An exposed β-strand poses a double chemical problem: its backbone needs hydrogen-bond partners, while the nonpolar side chains around it need cover from water. This site on diaminopimelate epimerase from Chloroflexota combined such a strand with neighboring loops and a helix, and the binder was an 80-residue miniprotein.

Target sequence: MELRLTLASMGNPHAIHWIDADVDQFPLARIGPQVEHHPLFPNRTNFQVVQVLSPEHVRHRVWERGTGITLASGTSASAVCAAGRLTGRTGDSITDSLPGGDLELSWDGQGSVFMTGPAARVFDAEWHEA

Starting binder: MPTVTVDLYKEGDKYVGDLYNTEGEKIAIVETDGKSLKVRISNPKFKKEVLKALAEFFIPEDKTEEDFPLSIEFDESLNQ

All structures and binding effects here were computed, and only experiments could confirm them.

At the start, binder Val6 and Leu8 made backbone hydrogen bonds with target Leu7 and Leu5, respectively, and binder Phe57 and Phe58 leaned on target Leu7. Each mutant altered the best binder so far, called the reference, and was compared with it.

## Mutant 1: positions 49 and 52

In p.Glu49Leu + p.Lys52Arg, two helix residues without lasting target contacts were replaced. The result was a predicted gain, and this became the reference. Neither new residue engaged the target, so the contacts left the gain unexplained.

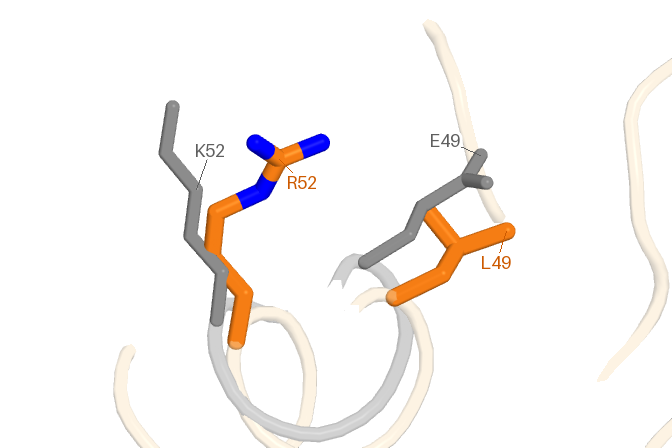
Close-up of p.Glu49Leu + p.Lys52Arg, with old side chains gray and new ones orange; target residues, blue in other close-ups, were too distant to draw. These views use one predicted model apiece and draw its polar contacts as dashes; the text goes by what most predictions agree on, which may be fewer bonds.

## Mutant 2: positions 57 and 60

Before p.Phe57Leu + p.Pro60Asp, the phenylalanine rested on target Leu7, Ala8 and Pro13, and the proline on target Pro42. The calculation strongly disfavored the pair. No reliable pose emerged, so new contacts could not be read; losing either ring may have removed important nonpolar packing.

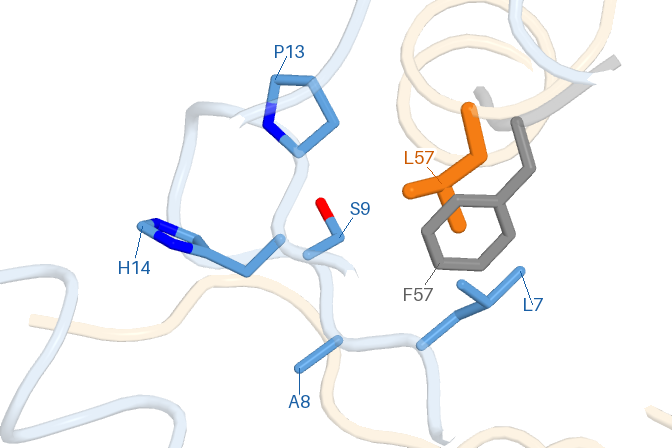
The p.Phe57Leu site beside target Leu7, Ala8, Ser9 and Pro13.

## Mutant 3: positions 4, 56 and 61

Next came p.Val4Leu + p.Glu56Pro + p.Glu61Ala. The valine had grazed target Leu7 and Ala8, while the glutamates hydrogen-bonded to target Ser9 and Asn43, respectively. A large predicted loss followed. Binder Pro56 and Ala61 both made backbone bonds to target Asn43, but the bond to target Ser9 disappeared. Its removal, or proline straining the helix, may have contributed.

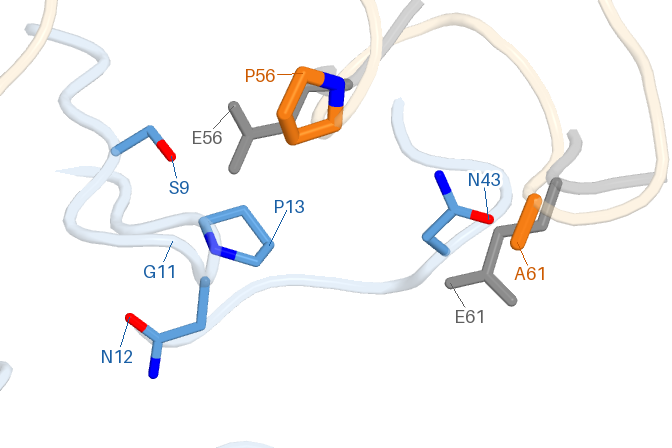
Mutations p.Glu56Pro + p.Glu61Ala near target Ser9, Pro13 and Asn43.

## Mutant 4: positions 2, 6 and 34

The set p.Pro2Ile + p.Val6Phe + p.Gly34Leu changed a proline nestled against target Met10, Ala82 and Trp107, a valine paired with target Leu7, and a glycine skimming target Pro39 and Leu40. It ranked worse. Binder Phe6 kept the pairing and Leu34 made fuller contact, but Ile2 only brushed target Ser9. The new packing perhaps failed to repay what the proline had supplied.

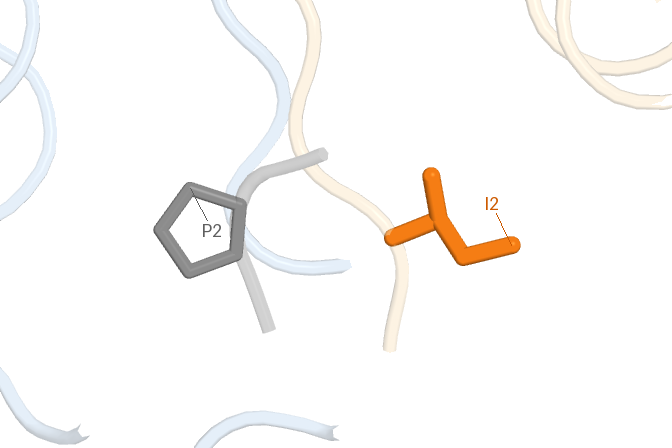
The p.Pro2Ile site, old binder overlaid on the new pose, with no target residue in range.

## Mutant 5: positions 2, 8 and 26

With p.Pro2Phe + p.Leu8Ile + p.Lys26Leu, the same proline changed alongside a leucine touching target Leu5, Leu7 and Phe41 and a lysine outside the interface. This mutant was inferior by the score. Binder Phe2 scarcely reached target Ser9, and binder Ile8 traded target Phe41 for Leu40. Either change in packing could have been costly.

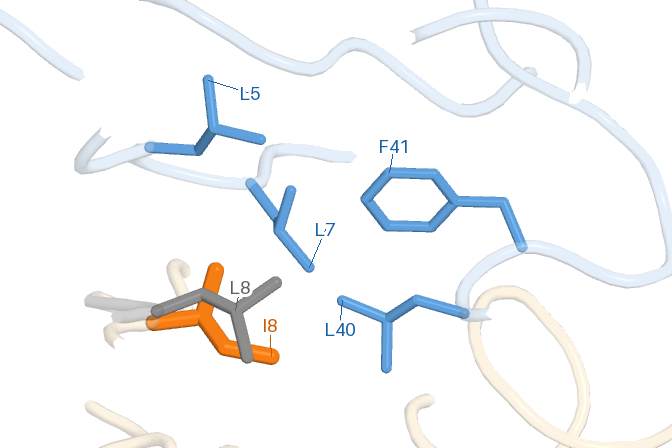
Mutation p.Leu8Ile among target Leu5, Leu7, Leu40 and Phe41.

## Mutant 6: positions 9, 56 and 57

In p.Tyr9Trp + p.Glu56Arg + p.Phe57Ile, the outgoing tyrosine touched target Arg4, the glutamate bonded to target Ser9, and the phenylalanine covered target Leu7, Ala8 and Pro13. The mutant ranked far worse. Tryptophan preserved its contact, but arginine lost the hydrogen bond, and isoleucine met only target Leu7 and Phe41. A carboxylate and a broad ring probably suited this patch better.

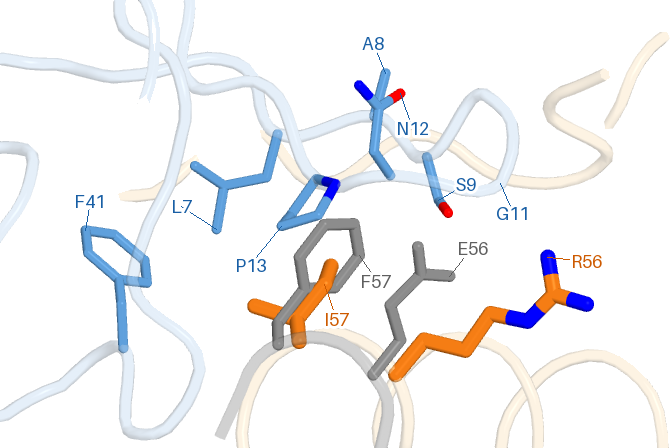
Mutations p.Glu56Arg + p.Phe57Ile with target Leu7, Ala8, Ser9, Pro13 and Phe41.

## Mutant 7: positions 8 and 61

The pair p.Leu8Ile + p.Glu61Asp revisited the leucine on target Leu5, Leu7 and Phe41 and shortened the glutamate beside target Asn43. It was disfavored by the calculation. Binder Asp61 added a hydrogen bond to target Asn43, but the isoleucine again exchanged target Phe41 for Leu40. The repetition suggested that leucine's shape fitted better, although neither mutant isolated it.

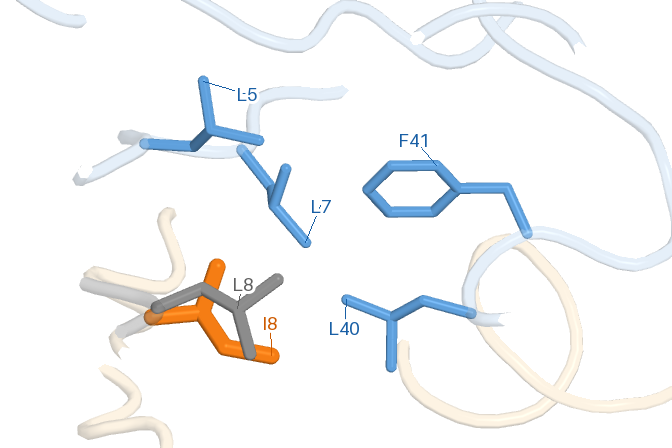
The p.Leu8Ile site with target Leu5, Leu7, Leu40 and Phe41.

## Mutant 8: positions 2, 22 and 32

The combination p.Pro2Val + p.Thr22Val + p.Thr32Leu replaced the proline on target Met10, Ala82 and Trp107, plus threonines that grazed target Leu86 and Leu40, respectively. It brought a large predicted gain and became the reference.

The pose shifted, and the strand register, meaning which residues pair across the strands, moved by two. Binder Val2, Val4, Val6 and Leu8 now made backbone bonds with target Ser9, Leu7, Leu5 and Leu3, respectively. Binder Val22 settled on target Leu86, binder Leu32 on target Pro39, and binder Met1 on target Ala82 and Leu86. Valine has the backbone NH that proline lacks, which may have extended the pairing while the new nonpolar contacts steadied it. No single mutation could be credited, particularly as isoleucine and phenylalanine had also offered that NH.

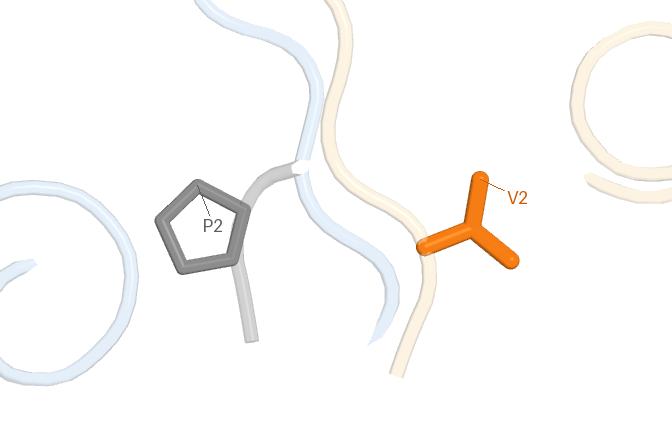
Mutation p.Pro2Val, old binder superimposed on the new pose, with no target residue near enough to draw.

## Mutant 9: positions 3 and 64

In p.Thr3Val + p.Thr64Gly, the first threonine lightly touched target Thr6, Leu7, Ala8 and Leu86, while the second had no regular partner. The ranking was essentially unchanged. Binder Val3 lay against target Ala8 and Leu86, and the glycine stayed unengaged. Exchanging a hydroxyl for a methyl apparently added little here.

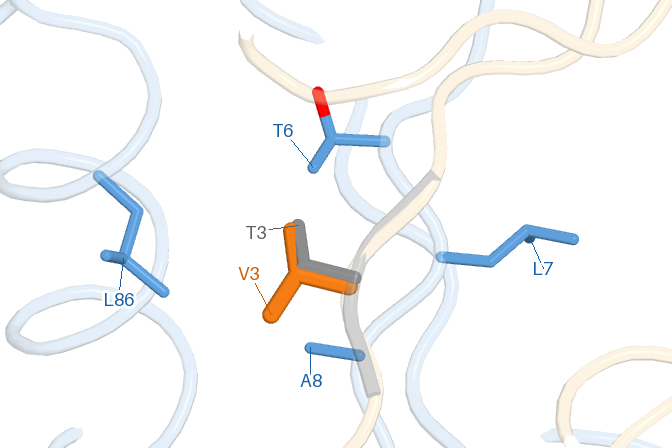
Mutation p.Thr3Val beside target Thr6, Leu7, Ala8 and Leu86.

## Mutant 10: positions 3 and 24

The pair p.Thr3Val + p.Gly24Asp changed that lightly engaged threonine and a loop glycine with no stable contact. Neither gain nor loss was predicted. The valine packed as before, and binder Asp24 formed a salt bridge with target Arg4. The cost of stripping water from the charges may have offset their attraction.

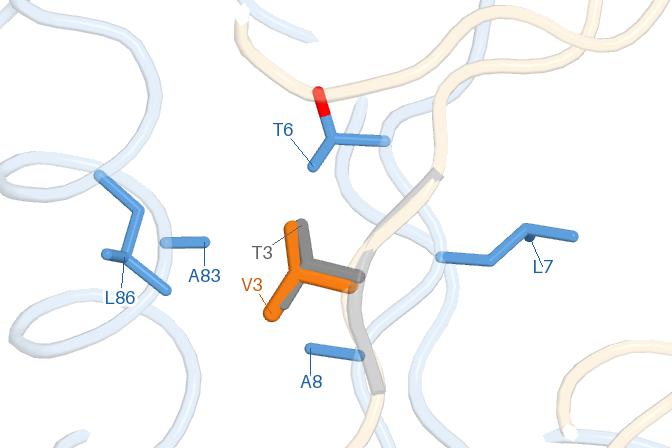
The p.Thr3Val site with target Thr6, Leu7, Ala8, Ala83 and Leu86.

## Mutant 11: positions 2, 32 and 61

Before p.Val2Ala + p.Leu32Phe + p.Glu61Met, these residues met target Ser9, Pro39 and Asn43, respectively. The mutant was far inferior by the score. Methionine kept the glutamate's contacts and phenylalanine moved onto target Leu40, but alanine lost the backbone bond and the strand slipped to its original register. Alanine's weaker preference for strands offered one plausible reason.

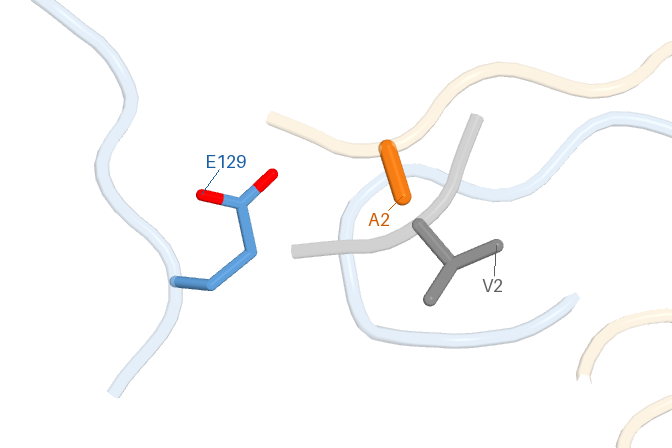
Mutation p.Val2Ala with target Glu129, old binder overlaid on the new pose.

## Mutant 12: positions 3 and 43

With p.Thr3Val + p.Asn43His, the threonine skimming the target's strand changed alongside the binder's own Asn43, which lacked a steady partner. The design ranked about level with the reference. The valine again met target Ala8 and Leu86, and histidine found no partner. Binder Met1 left target Leu86, so packing seemed merely redistributed.

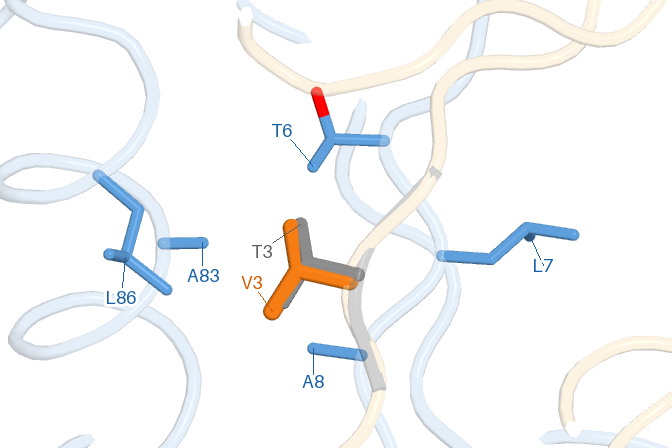
Target Thr6, Leu7, Ala8, Ala83 and Leu86 around p.Thr3Val.

## Mutant 13: positions 2, 4 and 56

The set p.Val2Tyr + p.Val4Gly + p.Glu56Asp altered the valines paired with target Ser9 and Leu7 and the glutamate bonded to target Ser9. The predicted loss was large. In a shifted pose, tyrosine reached target Ala82, Leu86 and Trp107 and aspartate retained its bond, but binder positions 2, 4 and 6 lost their backbone pairings. Flexible glycine and bulky tyrosine may together have unsettled the strand.

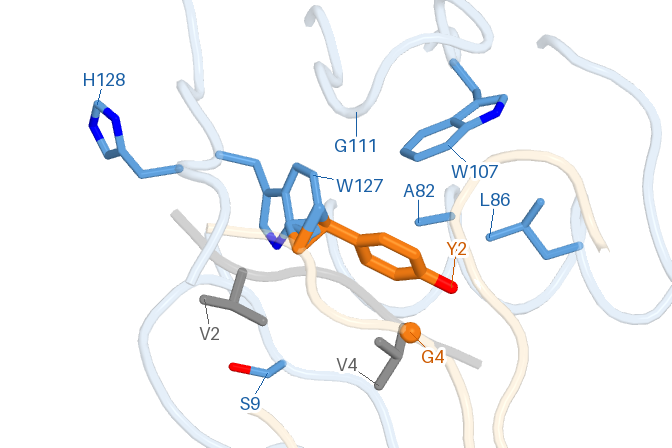
Mutations p.Val2Tyr + p.Val4Gly with target Ser9, Ala82, Leu86 and Trp107, old binder overlaid on the new pose.

## Mutant 14: positions 3, 24 and 42

Of the residues replaced in p.Thr3Val + p.Gly24Asp + p.Ser42Ala, only the threonine even grazed the target. The calculation showed no clear preference. Alanine stayed unengaged, while the valine's packing and the salt bridge to target Arg4 reappeared, again apparently worth little.

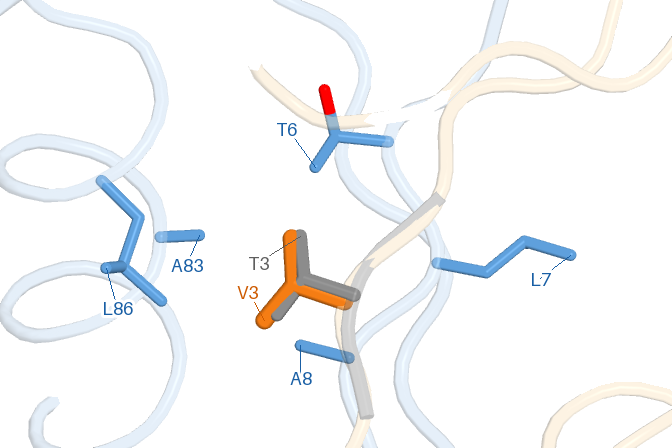
Close-up of p.Thr3Val near target Thr6, Leu7, Ala8, Ala83 and Leu86.

## Mutant 15: positions 3, 23 and 38

In p.Thr3Val + p.Glu23Arg + p.Lys38Arg, the same threonine changed with two charged residues lacking persistent target contacts. This design ranked far worse. None of the new residues held a contact, and binder Val30 lost target Leu40. Since p.Thr3Val had been tolerated elsewhere, suspicion fell on the arginines, although the contacts did not reveal how they might act.

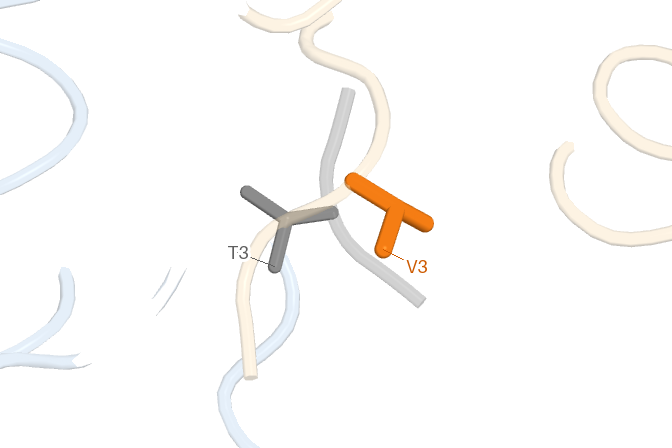
The p.Thr3Val site, old binder superimposed on the new pose, with no target residue in range.

## Mutant 16: positions 2 and 20

The pair p.Val2Leu + p.Tyr20Glu replaced the valine bonded to target Ser9 and a tyrosine brushing target Arg4. It was strongly disfavored by the calculation. Leucine kept the backbone bond and glutamate made no stable contact, yet the strand beyond reverted to its original register. The bond to target Ser9 thus seemed insufficient to hold the reference pose.

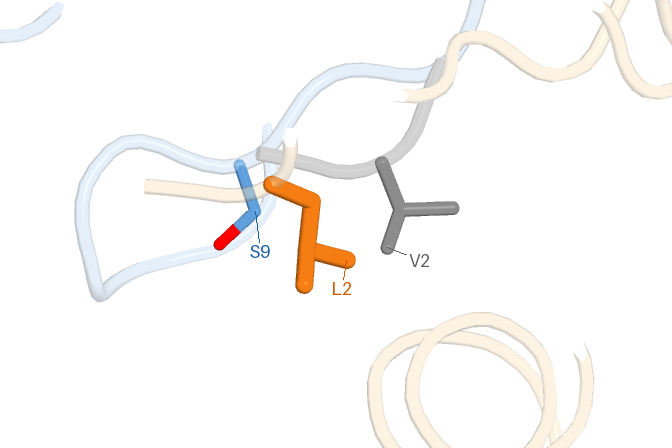
Mutation p.Val2Leu beside target Ser9.

## Mutant 17: positions 56 and 58

Before p.Glu56Asp + p.Phe58Trp, the glutamate bonded to target Ser9 and the phenylalanine bridged target Leu7, Leu40 and Phe41. A large predicted loss resulted. Aspartate kept the bond, but tryptophan retained only target Leu7, and the pose shifted, dislodging binder Met1. The larger ring probably fitted poorly, though the shorter acid could also have contributed.

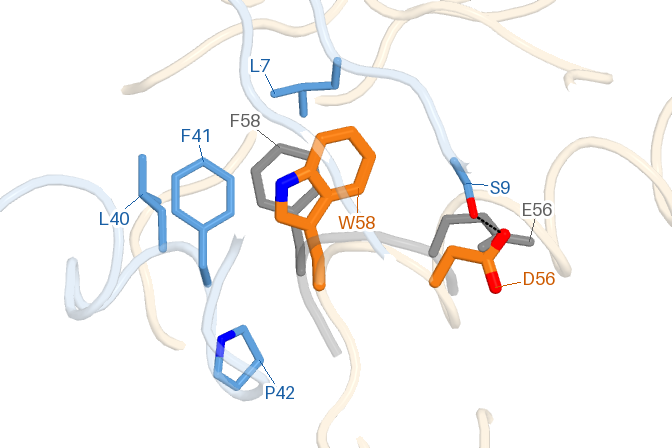
Mutations p.Glu56Asp + p.Phe58Trp with target Leu7, Ser9, Leu40, Phe41 and Pro42.

## Mutant 18: positions 2, 16 and 61

The set p.Val2Ala + p.Val16Ile + p.Glu61Gln changed residues that paired with target Ser9, grazed target Leu40 and bonded to target Asn43, respectively. By the score it was far inferior. Glutamine preserved the glutamate's contacts, but alanine and isoleucine held none, and the original register returned. As in mutant 11, alanine may have anchored the strand poorly.

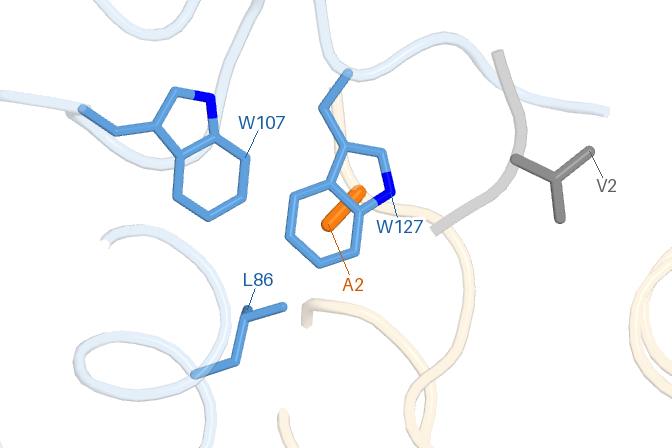
Mutation p.Val2Ala with target Leu86, Trp107 and Trp127, old binder overlaid on the new pose.

## The design carried forward

Mutant 8 was the overall best, carrying p.Pro2Val + p.Thr22Val + p.Thr32Leu on top of p.Glu49Leu + p.Lys52Arg. It ranked far better than the start, and its interface was predicted with confidence.

Final binder: MVTVTVDLYKEGDKYVGDLYNVEGEKIAIVELDGKSLKVRISNPKFKKLVLRALAEFFIPEDKTEEDFPLSIEFDESLNQ

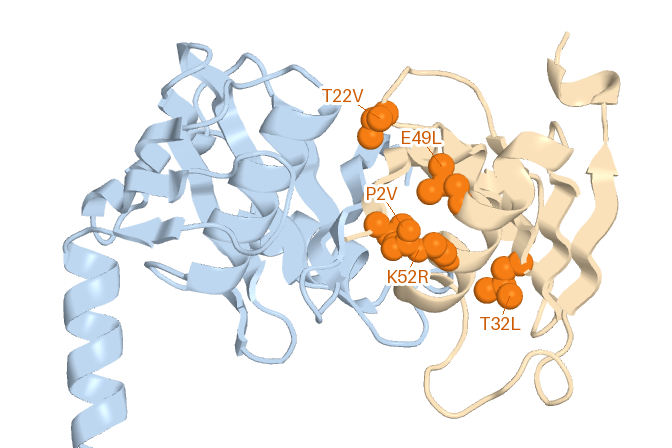
The final complex, target pale blue and binder pale orange, with side chains that differ from the start as orange spheres.

## What this target wanted

The predictions favored a binder strand pairing through Val2, Val4, Val6 and Leu8 with target Ser9, Leu7, Leu5 and Leu3, with binder Asp7 forming a salt bridge to target Arg4. Largely nonpolar side chains flanked it: binder Met1 and Val22 against the target helix at Leu86, and binder Tyr15, Val30 and Leu32 against the target loop from His38 to Leu40.

On the binder's helix, the favored design kept glutamate at 56 for target Ser9 and phenylalanines at 57 and 58 around target Leu7. Binder Pro60 covered target Pro42, while binder positions 59 and 61 reached target Asn43 through backbone bonds.

The calculation disfavored mutants that replaced binder Val2, put glycine at 4 or isoleucine at 8, changed Glu56, or resized either phenylalanine, although each change came with others. Extra packing at binder position 3 and a salt bridge from position 24 brought no predicted benefit. Above all, the predictions favored preserving the extended strand pairing and avoiding changes that let its register slip.